# Tuning an antibody Fv against a DUF3343 protein

A lysine near the end of a helix, its long charged side chain flanked by valine and isoleucine, is the most distinctive residue of this site. The target is a DUF3343 domain-containing protein from Bacteroidales, and the binder is an antibody Fv. Every structure and outcome here is a prediction, with no measured affinity behind it.

Target: MRLTMSREDKLLILFESIHKVMLAERLIVKIYKPYQIIPVPKQYSSECGMCIEIISSDKDEIVAELQRNEINFNIVKRGL

Starting Fv: VH: QVQLQQSGAELVKPGASVKLSCKASGYTITQRLMYWVKQRPGQGLEWIGEILITFGAANFNEKFKSKATLTVDKSSSTAYMQLSSLTSEDSAVYYCTRLDRAFYWGQGTLVTVSA VL: DIQMTQSPASLSVSVGETVTITCRASENINNQLAWYQQKQGKSPQLLVYAVSRRSDGVPSRFSGSGSGTQYSLKINSLQSEDFGSYYCQHNNIDTITFGGGTKLEIK

The predicted pose of the binder on its target:
């Protein structure tokens, strides 16, 4: 039986700039969590154009790290 | 499969420049920061800097800011590192890599600076 | 900048022995430490991350421990394929630092 990953298992973190994406990526690497940097889906407006995709079960840990470092973000579902 | 394929060995003279390449293949690599690491013969590992391939945005170890330039060709998913004003201290193996839980390091490029 | 002091610099051991490699940070690094193995002539590979978590496919004879400024990698019952160099690594927000390395030689 093959396990197929759904996009509903994923969250997107939106940032205000490319520099914030890079900073957030380094923070996520520091806590050893999987991620990808992808283009923001077209239904979401973003000045940055890029976002970070994470697995939903890591949300609380990643959000805590971003908040500790005073990084502004928004989280949306990748379901579209 | 994800692969990081680096350019071949370089023999260069002091004072010259060299441009090294690292071609990423596989979907996940083009969506992650790519790191560059130096290893002098018989020595340890030293971080040079990183670049986000999609945007060409780079961050550097302060020691290497005047030595290294990182660029990217987004269409070919290839990262480049140019080393300038070469000296014997620049003789090393240079790796491109992901510093995460994935096991994707390039095979390394040997640069030898010899008069 | 955070300094990572790794010891010993080299070690000659026999197959079956247990070894411990240490890494000392110049300040508290809050368990943000990984261990890499580099076999001779090869690229480095991740062994352990977040102090004690083994990367996929890494044998259970490798174990990491520590906190604060003091961290260790232990290899129980050394095998011949464990020959090579070992590096600790810390990823800070704006810097990445490797330890000086430990060369593990098989007697």
């Amino acid at each position: 039986m093959r396990l197929t990953m759904s996009r509903e298992d994923k969250l997107l973190i939106l940032f205000e700039s490319i520099h914030k994406v890079m900073l957030a990526e380094r923070l996520i690497v520091k806590i050893y969590k999987p991620y990808q940097i992808i283009p923001v889906p077209k239904q979401y407006s973003s000045e940055c154009g890029m976002c970070i995709e994470i697995i939903s079960s890591d949300k609380d840990e990643i959000v805590a790290e971003l908040q500790r470092n005073e990084i502004n973000f928004n989280i949306v579902k990748r379901g579209l | 499969q994800v692969q990081l394929q680096q350019s071949g060995a370089e023999l260069v003279k002091p004072g010259a420049s060299v441009k090294l390449s690292c071609k990423a293949s596989g979907y996940t690599i083009t969506q992650r920061l790519m790191y560059w690491v130096k290893q002098r013969p018989g020595q340890g590992l030293e971080w040079i800097g990183e670049i986000l391939i999609t945007f060409g945005a780079a961050n550097f170890n302060e020691k290497f800011k005047s030595k290294a330039t990182l660029t990217v060709d987004k269409s070919s998913s290839t990262a480049y590192m140019q080393l300038s004003s070469l000296t014997s201290e620049d003789s090393a193996v240079y790796y491109c890599t992901r510093l995460d839980r994935a096991f994707y390091w390039g095979q390394g490029t040997l640069v030898t600076v010899s008069a | 900048d955070i300094q990572m002091t790794q010891s010993p610099a080299s070690l000659s051991v026999s197959v079956g022995e247990t070894v411990t490699i240490t890494c000392r940070a110049s300040e508290n690094i809050n368990n943000q430490l990984a261990w890499y193995q580099q076999k001779q002539g090869k690229s480095p590979q991740l062994l352990v991350y977040a102090v004690s978590r083994r990367s996929d496919g890494v044998p259970s004879r490798f174990s990491g421990s520590g906190s604060g400024t003091q961290y260790s990698l232990k290899i129980n019952s050394l095998q011949s394929e464990d020959f090579g160099s070992y590096y600790c690594q810390h990823n800070n927000i704006d810097t990445i630092t490797f330890g000086g390395g430990t060369k593990l030689e098989i007697k």

Numbering runs sequentially along each chain, without an antibody scheme. Binder residues are labelled heavy or light. Each mutant is built on, and compared with, the best design so far, called the parent.

## 1. Heavy L52D

Heavy L52D, in CDR-H2, underperforms the starting Fv in silico. It trades a hydrophobic side chain for a shorter, negatively charged one. Neither design can be placed reliably on the target, so no particular contact can be blamed.

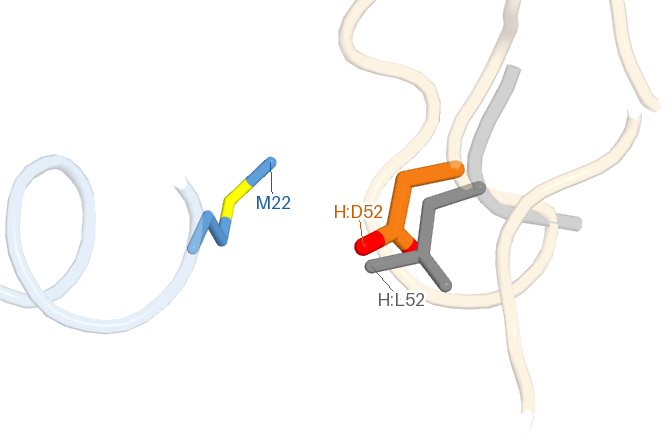
Heavy L52D near target M22, with the old binder laid onto the new pose; the old side chain is gray, the new one orange and target residues blue. In every panel, a dashed line is a polar contact in that particular model; some don't hold up in repeat predictions, and the text doesn't count them.

## 2. Heavy L52I

With heavy L52I, predicted binding is essentially unchanged, and the parent stays. The pose is still uncertain. Isoleucine keeps leucine's size and hydrophobicity, which may be why it is tolerated where aspartate is not.

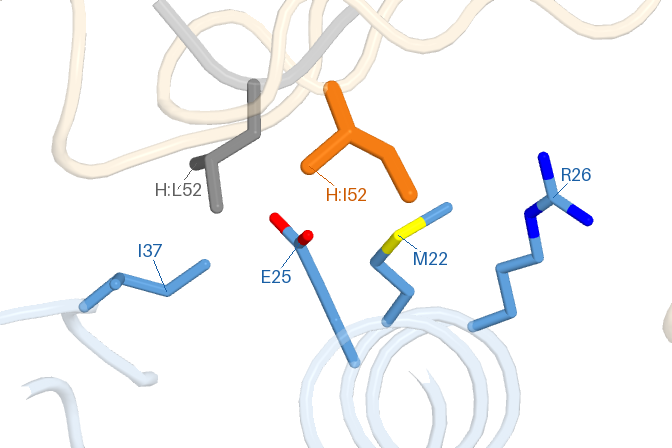
Heavy L52I with target M22, E25, R26 and I37.

## 3. Heavy Y27L/R32F and light I93Y

Heavy Y27L/R32F with light I93Y is predicted to impair binding. CDR-H1 loses one aromatic ring and gains another in place of a positive charge, while CDR-L3 takes on a tyrosine. Without a trustworthy pose, the loss has no structural explanation.

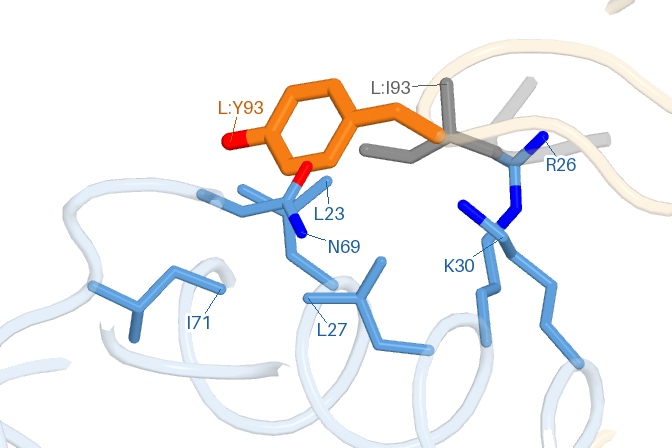
Light I93Y with target L23, R26, L27, K30, N69 and I71.

## 4. Heavy T54I and light A34L/A50L

Predicted binding is reduced by heavy T54I with light A34L/A50L. These mutations add hydrophobic bulk to CDR-H2, CDR-L1 and CDR-L2, respectively. Crowding is possible where alanines become leucines, but the complex is too uncertain to show it.

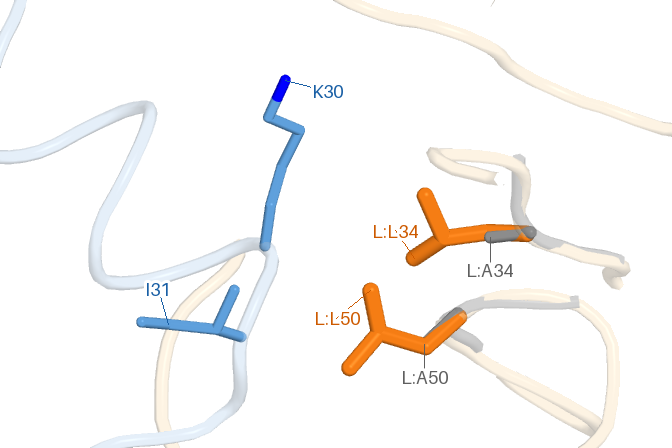
Light A34L/A50L near target K30 and I31, with the old binder laid onto the new pose.

## 5. Heavy R32L

Heavy R32L underperforms in silico. Again there are no dependable contacts to read. Phenylalanine here was also part of a losing mutant, so this CDR-H1 position may prefer arginine to a hydrophobic side chain.

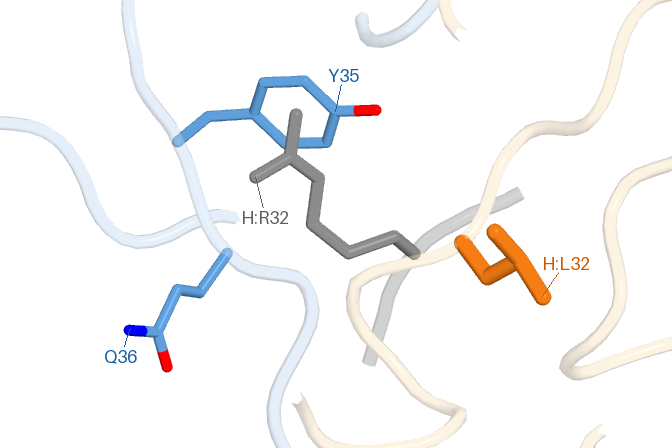
Heavy R32L beside target Y35 and Q36.

## 6. Heavy L33D

Heavy L33D, next door in CDR-H1, is predicted to diminish binding. A carboxylate is costly to bury without a partner, but with the pose unresolved that is only a guess at the cause. The starting Fv remains the parent.

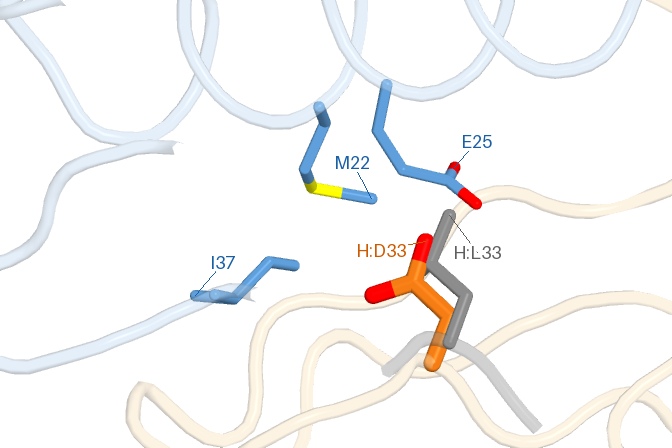
Heavy L33D with target M22, E25 and I37.

## 7. Heavy T54R

Heavy T54R outperforms the parent in silico by a wide margin and replaces it. The Fv now has a well-defined pose, in which the new CDR-H2 arginine lies against target I37.

Arginine offers a long hydrocarbon stem as well as a charge. Its reach may matter here, since the shorter threonine gives no settled pose, and neither does isoleucine in mutant 4. Still, this contact alone hardly explains so large a gain.

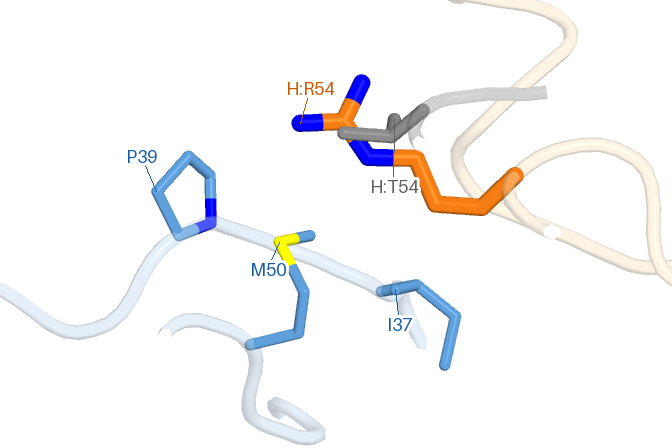
Heavy T54R with target I37, P39 and M50.

## 8. Light N30Y

Light N30Y is predicted to boost binding and is carried forward. The CDR-L1 asparagine has no consistent partner on the target, whereas the tyrosine rests against target R68. Aromatic rings pair well with arginine's flat, charged head and its stem, which plausibly accounts for the gain. It comes even though heavy F55 loses contact with target V21.

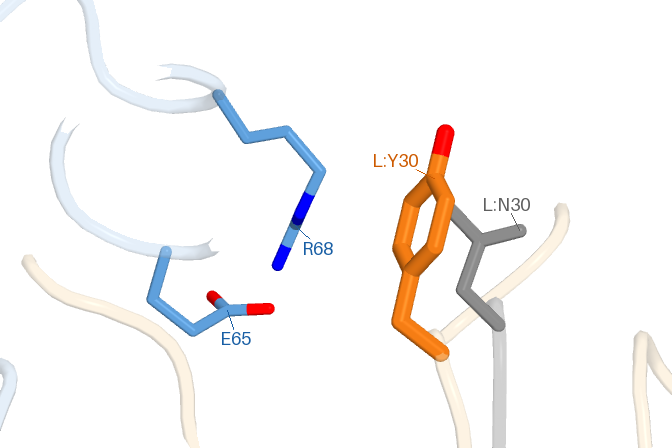
Light N30Y near target E65 and R68, with the old binder laid onto the new pose.

## 9. Heavy L52Y

Predicted binding is sharply reduced by heavy L52Y. The parent's leucine nestles against M22, E25 and R26 on the target helix, while tyrosine keeps only M22.

Elsewhere, the salt bridge from heavy E50 to target K30 disappears, heavy F55 leaves target I37, and the heavy A57 backbone loses its hydrogen bond to target R26. New hydrogen bonds from heavy Q31 to target Q36 and I37, and from the heavy L33 backbone to target E25, do not compensate. The ring probably does not fit and shifts the interface.

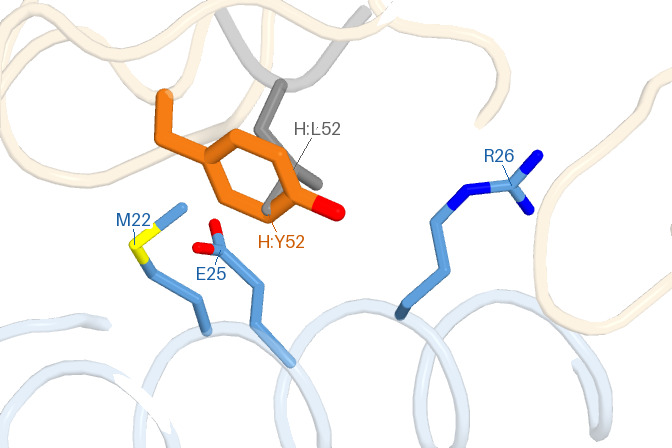
Heavy L52Y with target M22, E25 and R26.

## 10. Heavy F55W and light N91L/I93L

Heavy F55W with light N91L/I93L is predicted to improve binding, and this mutant becomes the parent. In CDR-H2, tryptophan keeps phenylalanine's contacts with target I18, M22 and I37 and adds a hydrogen bond to target E25, something its ring NH makes possible.

In CDR-L3, light L91 stays against target K30 but gives up asparagine's hydrogen bond to target Y32. Light L93 retains target L23 and L27, exchanges target N69 for R26, and keeps its backbone hydrogen bond to target K30. Meanwhile, heavy R101 switches from hydrogen bonding with the target Y32 backbone to leaning on that residue, and no longer sits close to the like charge of target K33. Any of these changes could help, and no mutation can be credited alone.

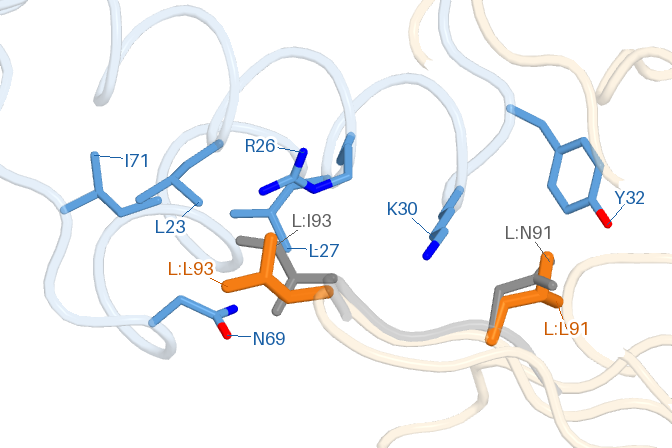
Light N91L/I93L with target L23, R26, L27, K30, Y32 and N69.

## 11. Light A34F

Light A34F underperforms the parent in silico. The CDR-L1 alanine only grazes target Y32. Phenylalanine makes fuller contact there, but light I96 loses its hold on target K30, apparently a poor trade. Leucine here also belonged to a losing mutant, consistent with limited room.

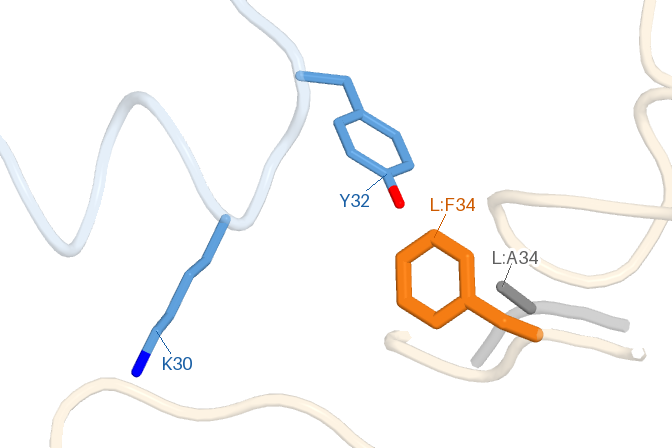
Light A34F with target K30 and Y32.

## 12. Heavy D100E and light Q32N/Y49M

Heavy D100E with light Q32N/Y49M leaves predicted binding about level, so the parent is kept. In CDR-H3, heavy D100 merely brushes target Y32, and glutamate finds no steady partner. Light Q32 hydrogen bonds to target E65 and R68, whereas the shorter asparagine only skims them and target I31. At framework position light 49, methionine meets target Y32 as tyrosine does.

The lost hydrogen bonds may be worth little, perhaps because water competes for them, or another mutation may offset their loss.

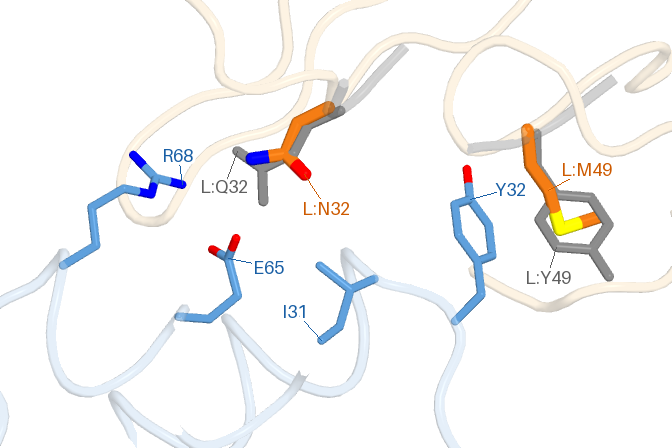
Light Q32N/Y49M with target I31, Y32, E65 and R68.

## 13. Heavy E50Y and light Q32L/D94E

Heavy E50Y with light Q32L/D94E is predicted to impair binding severely. Tyrosine at heavy 50, in CDR-H2, cannot form the salt bridge to target K30 and lies against target R26 instead. Light L32 gives up the hydrogen bonds to target E65 and R68 and touches target K30. Light E94 loses the aspartate's marginal contact with that lysine.

Heavy L99 also parts from target V29 and K30, and light Y30 from target R68, while heavy Q31 and L33 gain contacts with target I37 and E25, respectively. Mutant 9 shows similar gains and loses the same salt bridge. That makes heavy E50Y the leading suspect, though it is not tested alone.

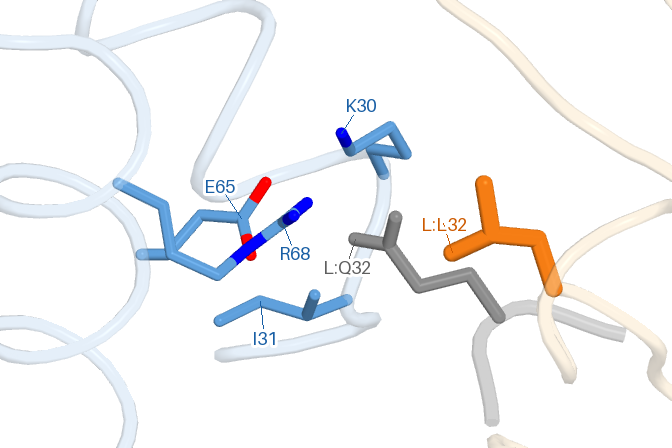
Light Q32L with target K30, I31, E65 and R68.

## 14. Heavy R32I/L52W/D100L

In silico, heavy R32I/L52W/D100L underperforms badly. Heavy R32 lies along target Y35 and hydrogen bonds through its backbone to target E25 and Y35, and isoleucine keeps none of this. Heavy W52 retains leucine's partners and adds a hydrogen bond to target E25, while heavy L100 only grazes target K33 and Y35.

Heavy R54 gains a salt bridge to target E25, but heavy W55 leaves target I37, and heavy L99 and R101 leave target Y32. Earlier single mutants suggest that both removing heavy R32 and enlarging heavy 52 could contribute.

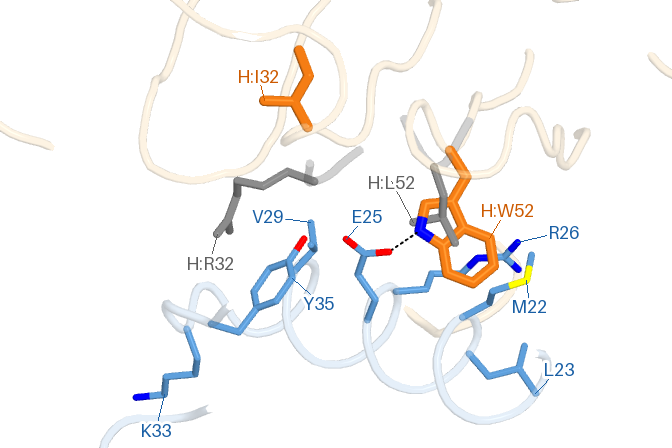
Heavy R32I/L52W with target M22, E25, R26, V29, K33 and Y35.

## 15. Light T95I

Light T95I makes no appreciable difference to predicted binding and is not kept. Threonine and isoleucine both sit at the edge of target K30's reach, so this CDR-L3 side chain probably contributes little.

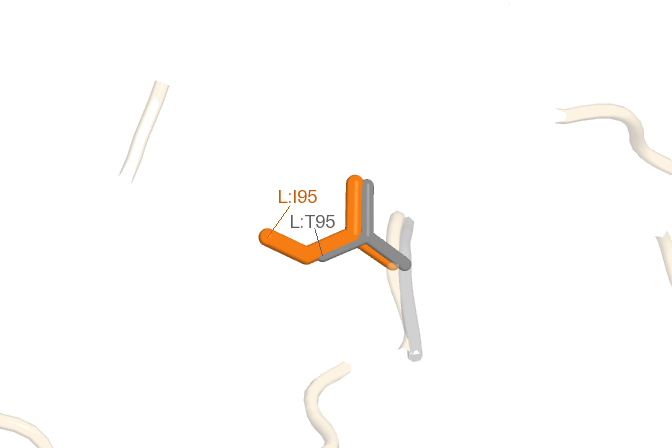
Light T95I, with no target residue close enough to be drawn.

## 16. Heavy Q31S

Predicted binding is about the same with heavy Q31S, and the parent stands. The CDR-H1 glutamine hydrogen bonds to the backbone of target I37, while serine has no lasting contact. Heavy L99 and R101 also lose touch with target Y32. The contacts do not explain why these losses cost so little.

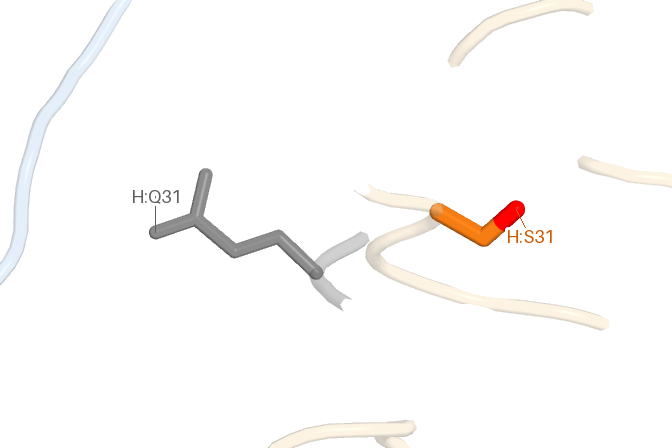
Heavy Q31S, with the old binder laid onto the new pose and no target residue near enough to be drawn.

## The resulting design and what the target wants

The best design is mutant 10, which carries heavy T54R/F55W and light N30Y/N91L/I93L. It far outperforms the starting Fv in silico and has a confidently predicted interface.

Final Fv: VH: QVQLQQSGAELVKPGASVKLSCKASGYTITQRLMYWVKQRPGQGLEWIGEILIRWGAANFNEKFKSKATLTVDKSSSTAYMQLSSLTSEDSAVYYCTRLDRAFYWGQGTLVTVSA VL: DIQMTQSPASLSVSVGETVTITCRASENIYNQLAWYQQKQGKSPQLLVYAVSRRSDGVPSRFSGSGSGTQYSLKINSLQSEDFGSYYCQHLNLDTITFGGGTKLEIK

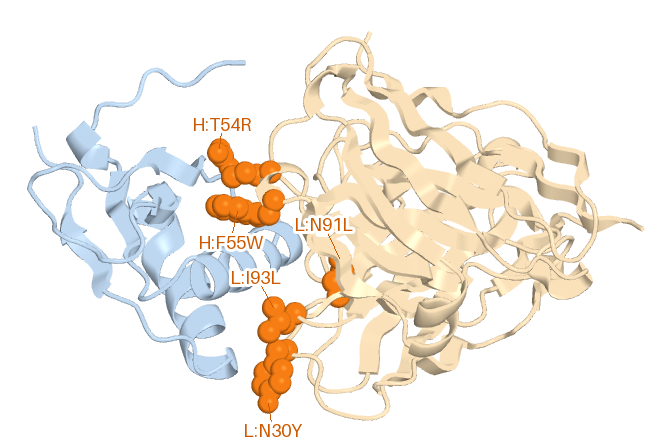
The whole final complex, with the target pale blue, the binder pale orange and side chains that differ from the start as orange spheres.

The predictions favor a binder that satisfies both parts of target K30. Heavy E50 and the backbones of light N92 and L93 offer polar partners for its charged tip, while heavy L99 and light L91 and I96 supply hydrophobic surroundings suited to its stem. Both mutants that lose the salt bridge fare far worse, although other contacts shift too.

In CDR-H2, they favor a medium-sized aliphatic residue at heavy 52 against the target helix, and arginine at heavy 54, the clearest single gain, which touches target I37 and hydrogen bonds to its backbone. Heavy 32 does best as arginine, beside target Y35, and light 30 as tyrosine, against target R68. Tryptophan at heavy 55, covering target I18, M22 and I37, is favored as a set with the leucines at light 91 and 93.

The predictions argue against aspartate or a large ring at heavy 52, aspartate at heavy 33, hydrophobic replacements at heavy 32, bulk at light 34, and probably removing the acid at heavy 50. Heavy 31 and light 95 look more forgiving. Judge any added contact by what it displaces, since several mutants gain one and still lose predicted binding.